# Editing a minibinder against a DUF86 domain-containing protein

The binder covered a mostly helical surface of a DUF86 domain-containing protein from Oscillospiraceae, where hydrophobic side chains lay among charged ones, flanked by two loops. Every structure and binding outcome here came from computation, not from experiment.

Target sequence: MNNKDLNVAQHMVAHCERIERYLNRCNNSLDEFMNDELIQDGVTMQLLAMGELTTHFSEEFKLEHPTEIDWRNFKQLRNVCAHRYGTLDYKTIWDIVIGELPQVKIFFEGIIKE

Starting 78-residue minibinder: MKLSSRNILKLRLYPIVSKFGPDESDENAIESFFENGDKDELIKLLQDLMETKGVSGEDLEEIIEMMEEMMELIREEQ

This is the structural model for those sequences.
């Protein structure tokens, strides 16, 4: 793993941490998240940034981790956030950030410790 | 494996279907696919959308890709 891949992994964790702080501001409540356009936009921007960051990992790194991260789905996340922002399904955004993102964070934290 | 194809497909589907004012039958087709794996009515909905006047080239390409991915998703979950 090269220094560029390490740096990208560090930024992935930082985006996860920022999303966690945004969710704390809406009390980790689905109802509050669904009614707070500012928090929705902030979370969406972080997800967009994370999706874009995955294009900066080396191909070697992605090939070494084909089962932990669905790299294509991160690319699709970036595309939806960038091109469909006015019509996002925020319930599904919530399901991603609550139900999936913690494991994404743990994976990249493990990469950093290597 | 994260992010799940199920959630990403939902995110991709919603903005396209929302443009065309989905009725209760359309919503049932979407629900049936994600809850039970019943693809036929959702495939038919997407095919009908492809024939709708005013569909952009980008939406058309996305619909085709989503239909291909729906086939893969059902296979993987079985």
């Amino acid at each position: 793993m090269n220094n560029k891949d390490l740096n990208v992994a560090q930024h992935m964790v930082a985006h996860c941490e920022r999303i966690e702080r945004y969710l704390n501001r809406c009390n980790n409540s689905l109802d509050e998240f669904m009614n707070d356009e500012l928090i929705q936009d902030g979370v969406t921007m972080q997800l967009l940034a994370m999706g874009e960051l995955t294009t900066h990992f080396s191909e070697e790194f992605k090939l070494e981790h084909p089962t932990e991260i669905d790299w294509r789905n991160f690319k699709q996340l970036r595309n939806v956030c960038a091109h469909r922002y006015g019509t996002l399904d925020y319930k599904t955004i919530w399901d991603i950030v609550i139900g999936e993102l913690p494991q994404v964070k743990i994976f990249f934290e493990g990469i950093i410790k290597e | 494996m994260k992010l799940s194809s199920r959630n990403i497909l939902k995110l991709r589907l919603y903005p396209i279907v929302s443009k065309f004012g989905p009725d209760e039958s359309d919503e049932n087709a979407i629900e049936s696919f994600f809850e039970n794996g019943d693809k036929d009515e959702l495939i038919k909905l997407l095919q009908d959308l492809m024939e709708t006047k005013g569909v952009s080239g980008e939406d058309l390409e996305e619909i085709i890709e989503m239909m291909e991915e729906m086939m893969e998703l059902i296979r993987e979950e079985q």

The binder met this surface mainly through its N-terminal loop and helix 1. Each design edited the best design so far and was compared with it.

## Leu11Lys, Pro15His and Glu69Gln

Under Leu11Lys, Pro15His and Glu69Gln, interaction with the target was predicted to be strongly disfavored. In helix 1, Leu11 had rested against target Thr92, Ile93 and Ile96, and Pro15 against target Arg84. Glu69, in helix 4, had paired with target Arg72. No reliable binding mode emerged. A charge in the hydrophobic patch may have been costly, but no edit was tested alone.

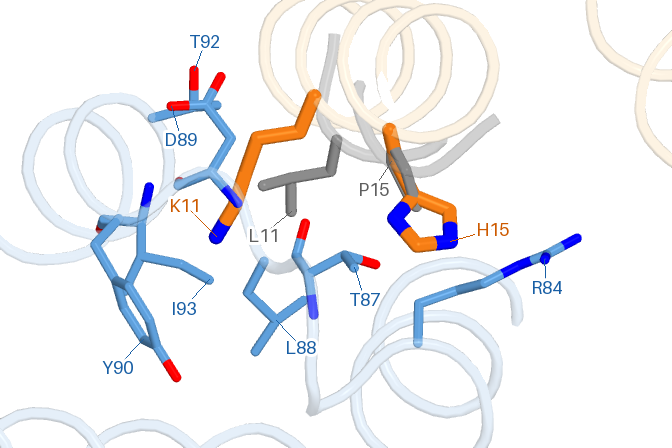
Leu11Lys and Pro15His overlaid on the earlier pose near target Arg84, Thr92 and Ile93, with old side chains gray, new ones orange and target residues blue. These views use one predicted model apiece and draw its polar contacts as dashes; the text counts only contacts that most of the models share.

## Ile16Pro, Lys19Ile and Glu69Arg

Taken together, Ile16Pro, Lys19Ile and Glu69Arg appeared to disfavor predicted binding heavily. Ile16 and Lys19 had lain near target Arg84, and the variant could not be placed with confidence. Proline could have disrupted helix 1, while Arg69 could have turned the salt bridge with target Arg72 into repulsion.

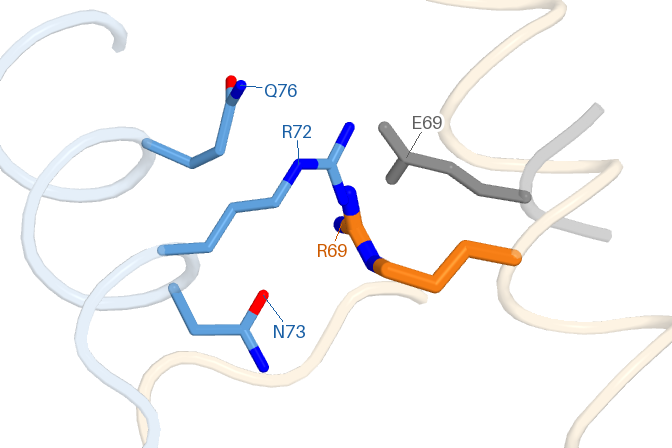
Glu69Arg overlaid on the earlier pose, with target Arg72, Asn73 and Gln76.

## Ser5Arg

The Ser5Arg variant was a weaker predicted binder than the best design so far. Ser5, in helix 1, had hydrogen-bonded to target Asn73. Arginine gave up that bond and sat near target Arg72, probably trading an attraction for a repulsion.

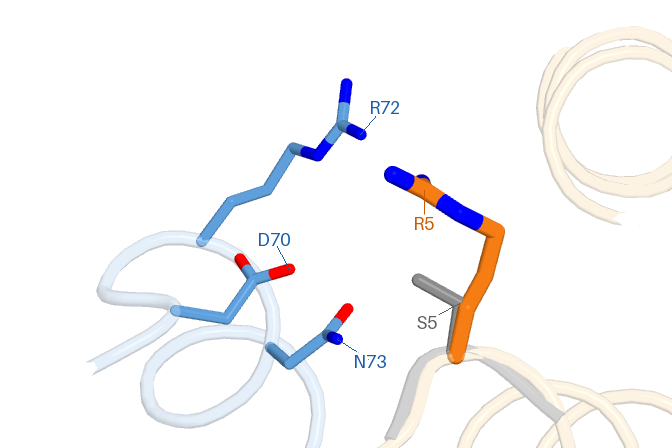
Ser5Arg with target Asp70, Arg72 and Asn73.

## Lys2Arg, Leu3Lys and Asp59Ser

Introducing Lys2Arg, Leu3Lys and Asp59Ser sharply lowered predicted affinity. Lys2 had made backbone hydrogen bonds with target Glu68 and Asp70, Leu3 had nestled against target Phe74 and Leu77, and Asp59 had paired with target Arg84. The variant's placement was uncertain. Burying lysine and removing a salt bridge were both plausible costs.

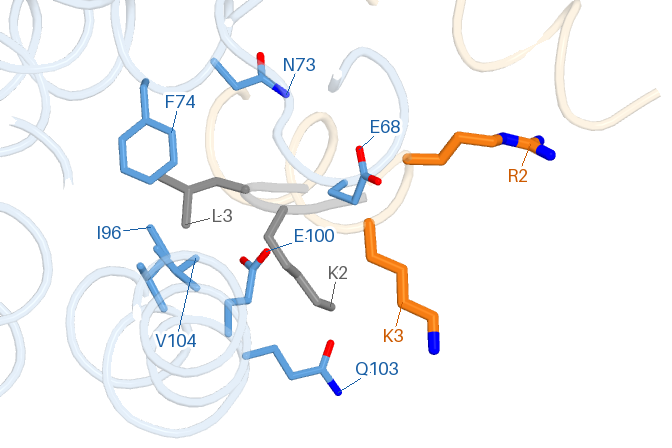
Lys2Arg and Leu3Lys overlaid on the earlier pose, with target Glu68, Phe74 and Glu100.

## Leu3Tyr

Where Leu3Tyr was made, modelled affinity fell steeply. Leucine's packing against target Phe74 and Leu77 vanished, as did its backbone hydrogen bond to target Asn73. Tyrosine only grazed target Glu100, and binder Met1 lost its contacts too. The ring was probably too bulky for this niche.

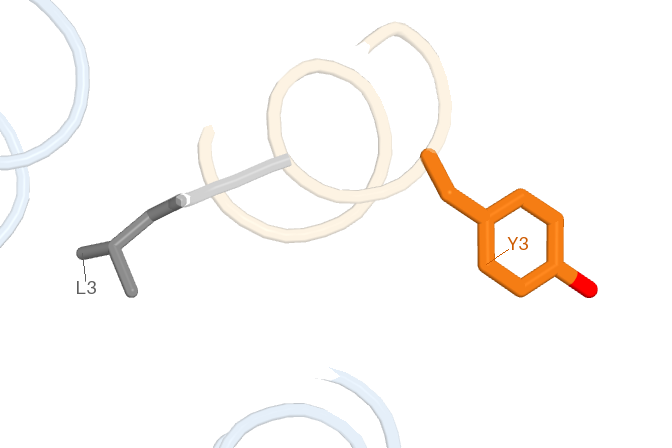
Leu3Tyr, with the old binder overlaid on the new pose.

## Glu27Arg

Under Glu27Arg, interaction with the target was predicted to be favored, and the edit was carried forward. Neither side chain at this helix 2 position touched the target consistently, so direct contacts did not explain the gain. Elsewhere, binder Glu65 gained a salt bridge with target Arg72, and Leu11 exchanged target Ile96 for Val80.

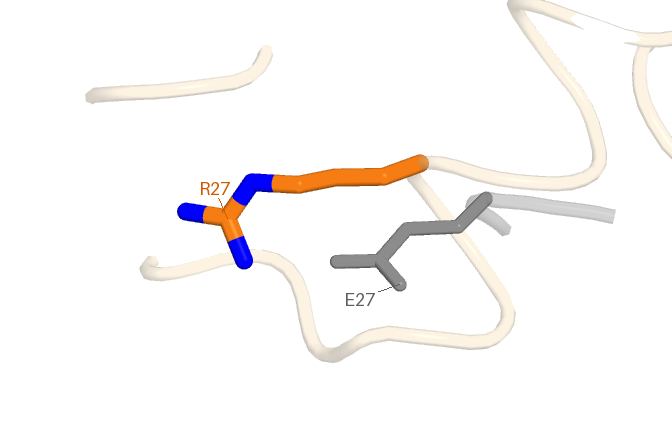
Glu27Arg on the binder.

## Lys2Gly, Asn7Ser and Ile16Leu

As a set, Lys2Gly, Asn7Ser and Ile16Leu appeared to disfavor binding in the model. Ser7 and Leu16 kept their predecessors' contacts. Gly2 retained the backbone bond to target Glu68 but lost the one to Asp70, along with packing against target Glu100, Gln103 and Val104. A loosened loop was therefore the likeliest cause.

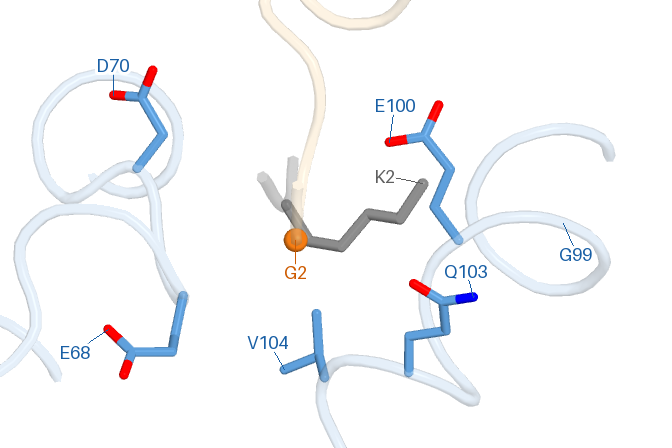
Lys2Gly with target Glu68, Asp70, Gln103 and Val104.

## Asn7Ser, Tyr14His and Pro15Ala

The variant with Asn7Ser, Tyr14His and Pro15Ala was a stronger predicted binder and became the best design so far. Ser7 preserved the hydrogen bond to target Glu100, and His14 stayed against target Asp89. Ala15 still touched target Arg84 and added a backbone hydrogen bond to target Thr87, while binder Glu62 gained a salt bridge with that arginine. Removing proline may have relaxed helix 1, though credit belonged to the set.

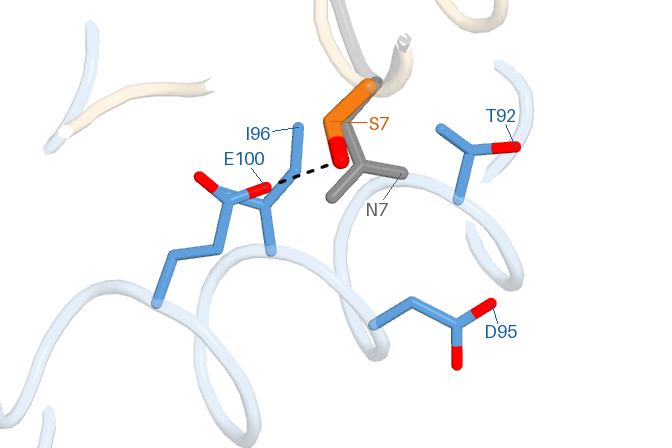
Asn7Ser with target Thr92, Ile96 and Glu100.

## Met1Trp

Introducing Met1Trp greatly lowered computed affinity. Methionine had lain along the target loop at Thr67, Ile69 and Asp70. Tryptophan moved to target Gln103, and binder Lys2 lost both backbone bonds, suggesting that the large ring pulled the N-terminus out of register.

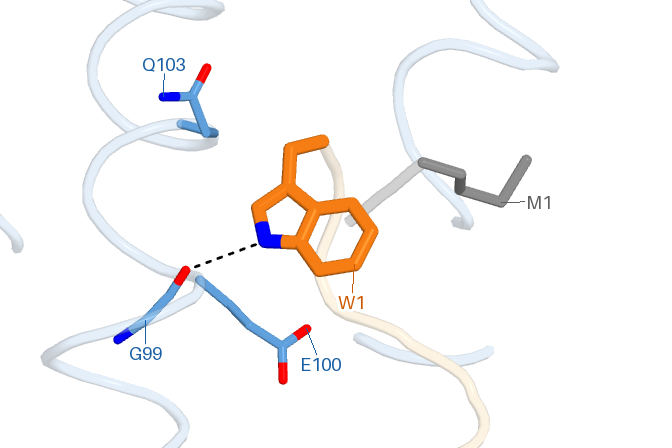
Met1Trp, with the old binder overlaid on the new pose, beside target Glu100 and Gln103.

## Lys2Ala, Ser4Asp and Arg12Asn

With Lys2Ala, Ser4Asp and Arg12Asn, predicted affinity dropped markedly. Ala2 kept its backbone bonds but packed less. Asp4 lost serine's side-chain hydrogen bond to target Glu100 and brought a like charge close to it. Asn12 abandoned target Gln76 and Val80 for a hydrogen bond to Arg84, which lost its salt bridge with binder Asp59. Any of these could have contributed.

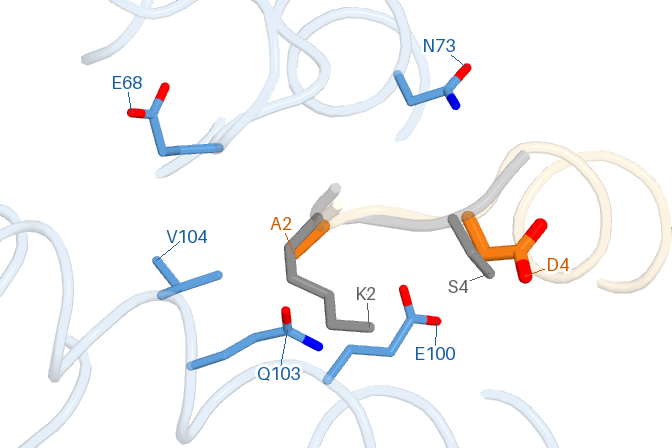
Lys2Ala and Ser4Asp with target Glu68, Glu100 and Gln103.

## Leu3Tyr, Arg27Tyr and Glu69Ser

Under Leu3Tyr, Arg27Tyr and Glu69Ser, interaction was expected to be strongly disfavored. Tyr3 again left target Phe74 and Leu77. Tyr27 removed a salt bridge that Arg27 had by then formed with target Asp89, and Ser69 gave up only a faint contact with target Gln76. Its earlier solo result made Leu3Tyr the main suspect.

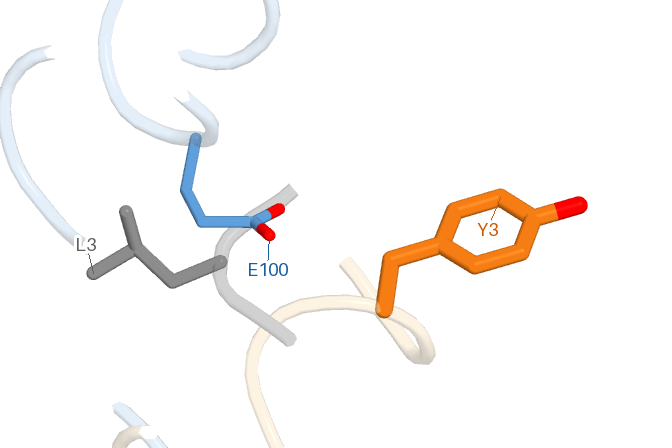
Leu3Tyr, with the old binder overlaid on the new pose, beside target Glu100.

## Lys2Leu

Taken on its own, Lys2Leu appeared roughly neutral for predicted binding and was not kept. Leucine lost contact with target Glu100 but preserved both backbone bonds and the packing against target Gln103 and Val104. The positive charge thus seemed dispensable.

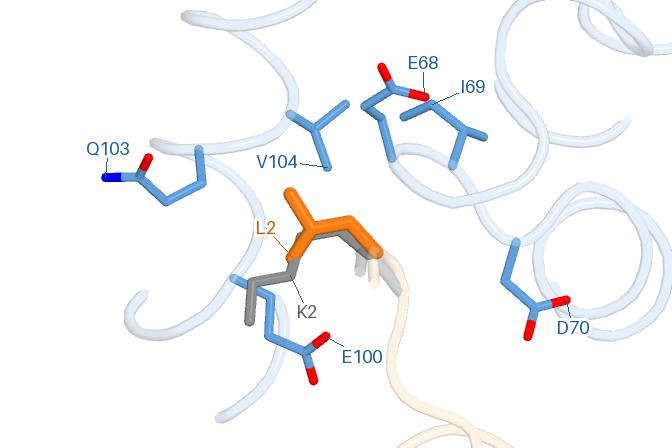
Lys2Leu with target Glu68, Asp70, Gln103 and Val104.

## Leu11Gln

The Leu11Gln variant was a far weaker predicted binder than the best design so far. Leucine had sat among target Val80, Leu88, Thr92 and Ile93. Glutamine lost Ile93 and hydrogen-bonded to the backbone of target Asp89. That bond apparently could not repay the cost of a polar amide in hydrophobic surroundings.

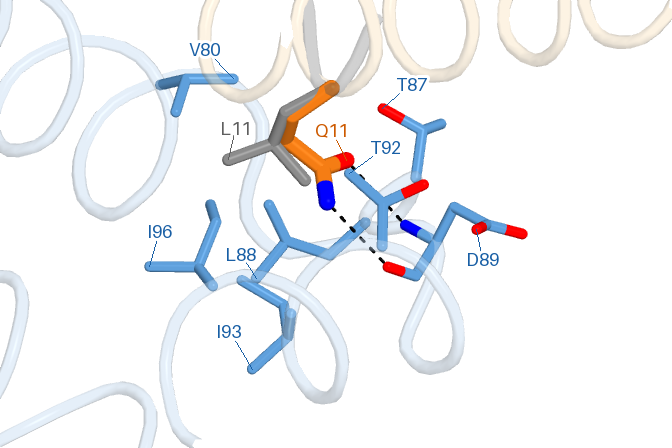
Leu11Gln with target Val80, Leu88, Asp89 and Ile93.

## Met1Ser, His14Phe and Arg27Lys

Introducing Met1Ser, His14Phe and Arg27Lys lowered predicted affinity. Ser1 only brushed the target loop that methionine had lain against, and Phe14 kept the contact with target Asp89. Lys27 did not maintain arginine's salt bridge to that aspartate, a plausible cost that was not tested separately.

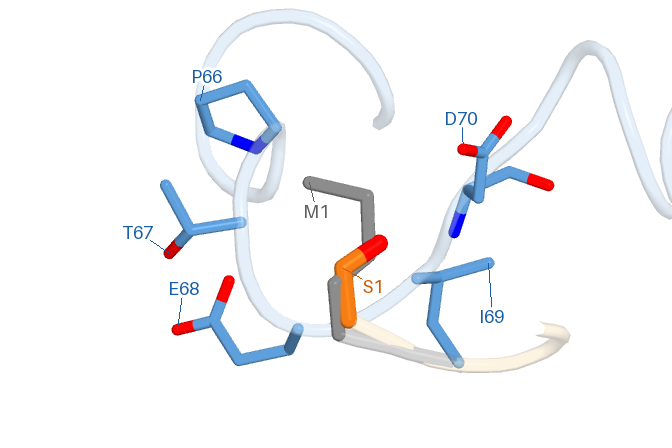
Met1Ser with target residues Pro66 through Asp70.

## Met1Ser, Ser18Asn and Met70Ile

Where Met1Ser, Ser18Asn and Met70Ile were made, modelled affinity was about preserved, and the edits were not kept. Ser1 again touched the target loop lightly, while Asn18 added a hydrogen bond to the backbone of target Thr87. Binder position 70 made no lasting contact either way. Small gains and losses may have cancelled.

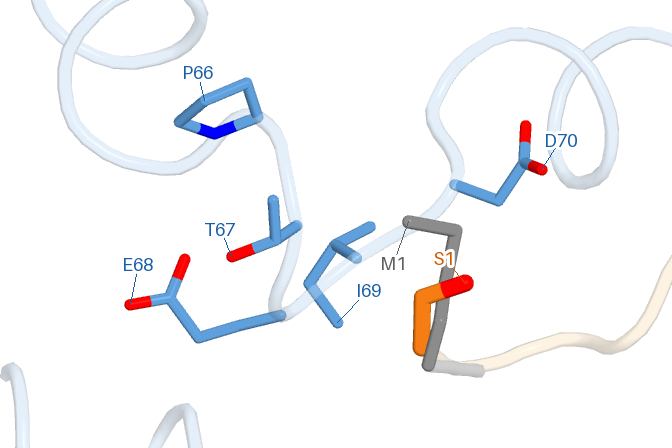
Met1Ser beside target Thr67, Glu68 and Ile69.

## Met1Ser, Lys19Ser and Glu69Asp

Under Met1Ser, Lys19Ser and Glu69Asp, interaction was predicted to be favored, and all three were carried forward. Ser1 retained only target Thr67. Ser19 removed a positive charge beside target Arg84, and Asp69 formed a salt bridge with target Arg72, where Glu69 had merely skimmed target Gln76. Better charge matching probably helped, although no edit was isolated.

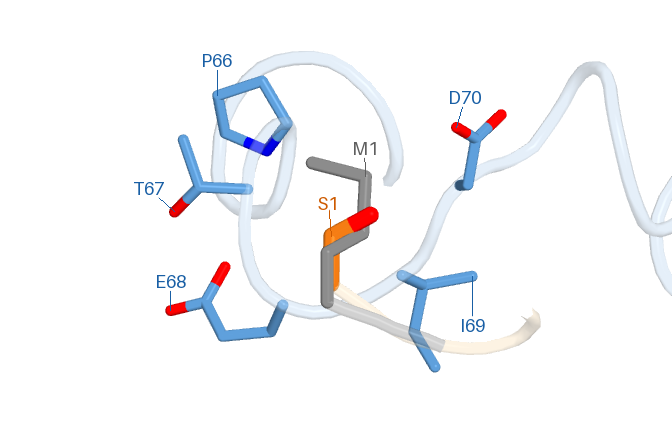
Met1Ser with the target loop around Thr67.

## Ile16Glu

On its own, Ile16Glu appeared to disfavor predicted binding. Isoleucine had leaned against target Arg84. Glutamate formed a salt bridge with it, but binder Asp59 and Glu62 lost theirs. The new acid seemed to compete for an arginine that already had partners.

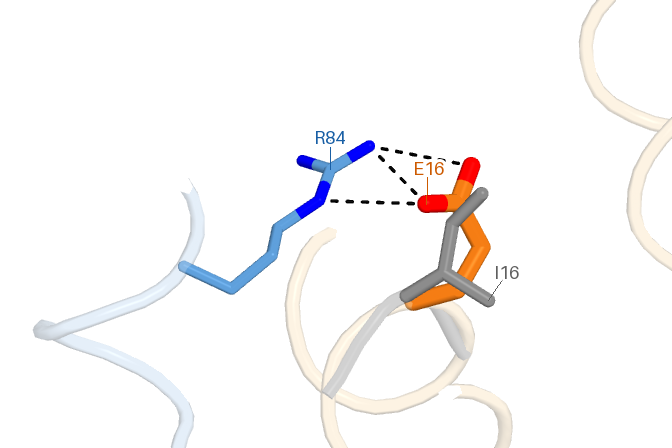
Ile16Glu with target Arg84.

## The resulting design

The best design overall carried Met1Ser, Asn7Ser, Tyr14His, Pro15Ala, Lys19Ser, Glu27Arg and Glu69Asp. It had a confidently modelled interface and was predicted to bind far better than the starting design.

Final sequence: SKLSSRSILKLRLHAIVSSFGPDESDRNAIESFFENGDKDELIKLLQDLMETKGVSGEDLEEIIEMMEDMMELIREEQ

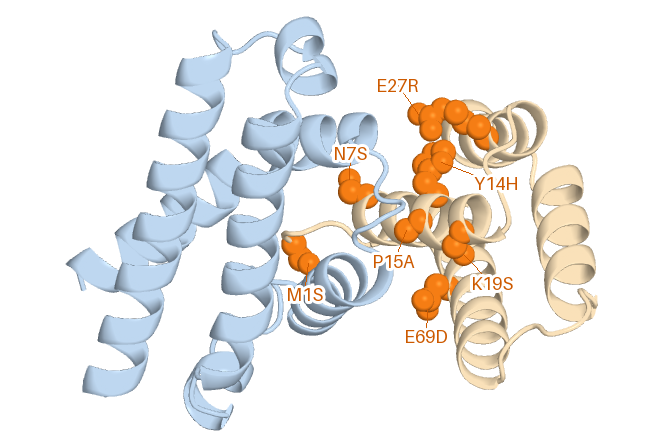
The final complex, with the target pale blue, the binder pale orange and side chains that differ from the start as orange spheres.

## What the target wants from a binder

The predictions favored leucine at binder position 3, against target Phe74 and Leu77, and at position 11, against target Val80, Thr92 and Ile93. Tyrosine at the first and glutamine at the second were each very costly alone.

In the N-terminal loop, they favored keeping position 2's backbone bonds to target Glu68 and Asp70, with either lysine or leucine there. Position 1 accepted methionine or serine, but not tryptophan. The best design used serines at positions 4, 5 and 7 to hydrogen-bond with target Glu100 and Asn73, and kept Arg12 against target Gln76 and Val80.

Around the edge, the predictions favored complementary charge, though mostly on evidence from combined edits: binder Asp59 and Glu62 for target Arg84, Glu65 and Asp69 for target Arg72, and Arg27 for target Asp89. They argued against adding positive charge near target Arg72, or an acid at position 16 that competed with existing salt bridges.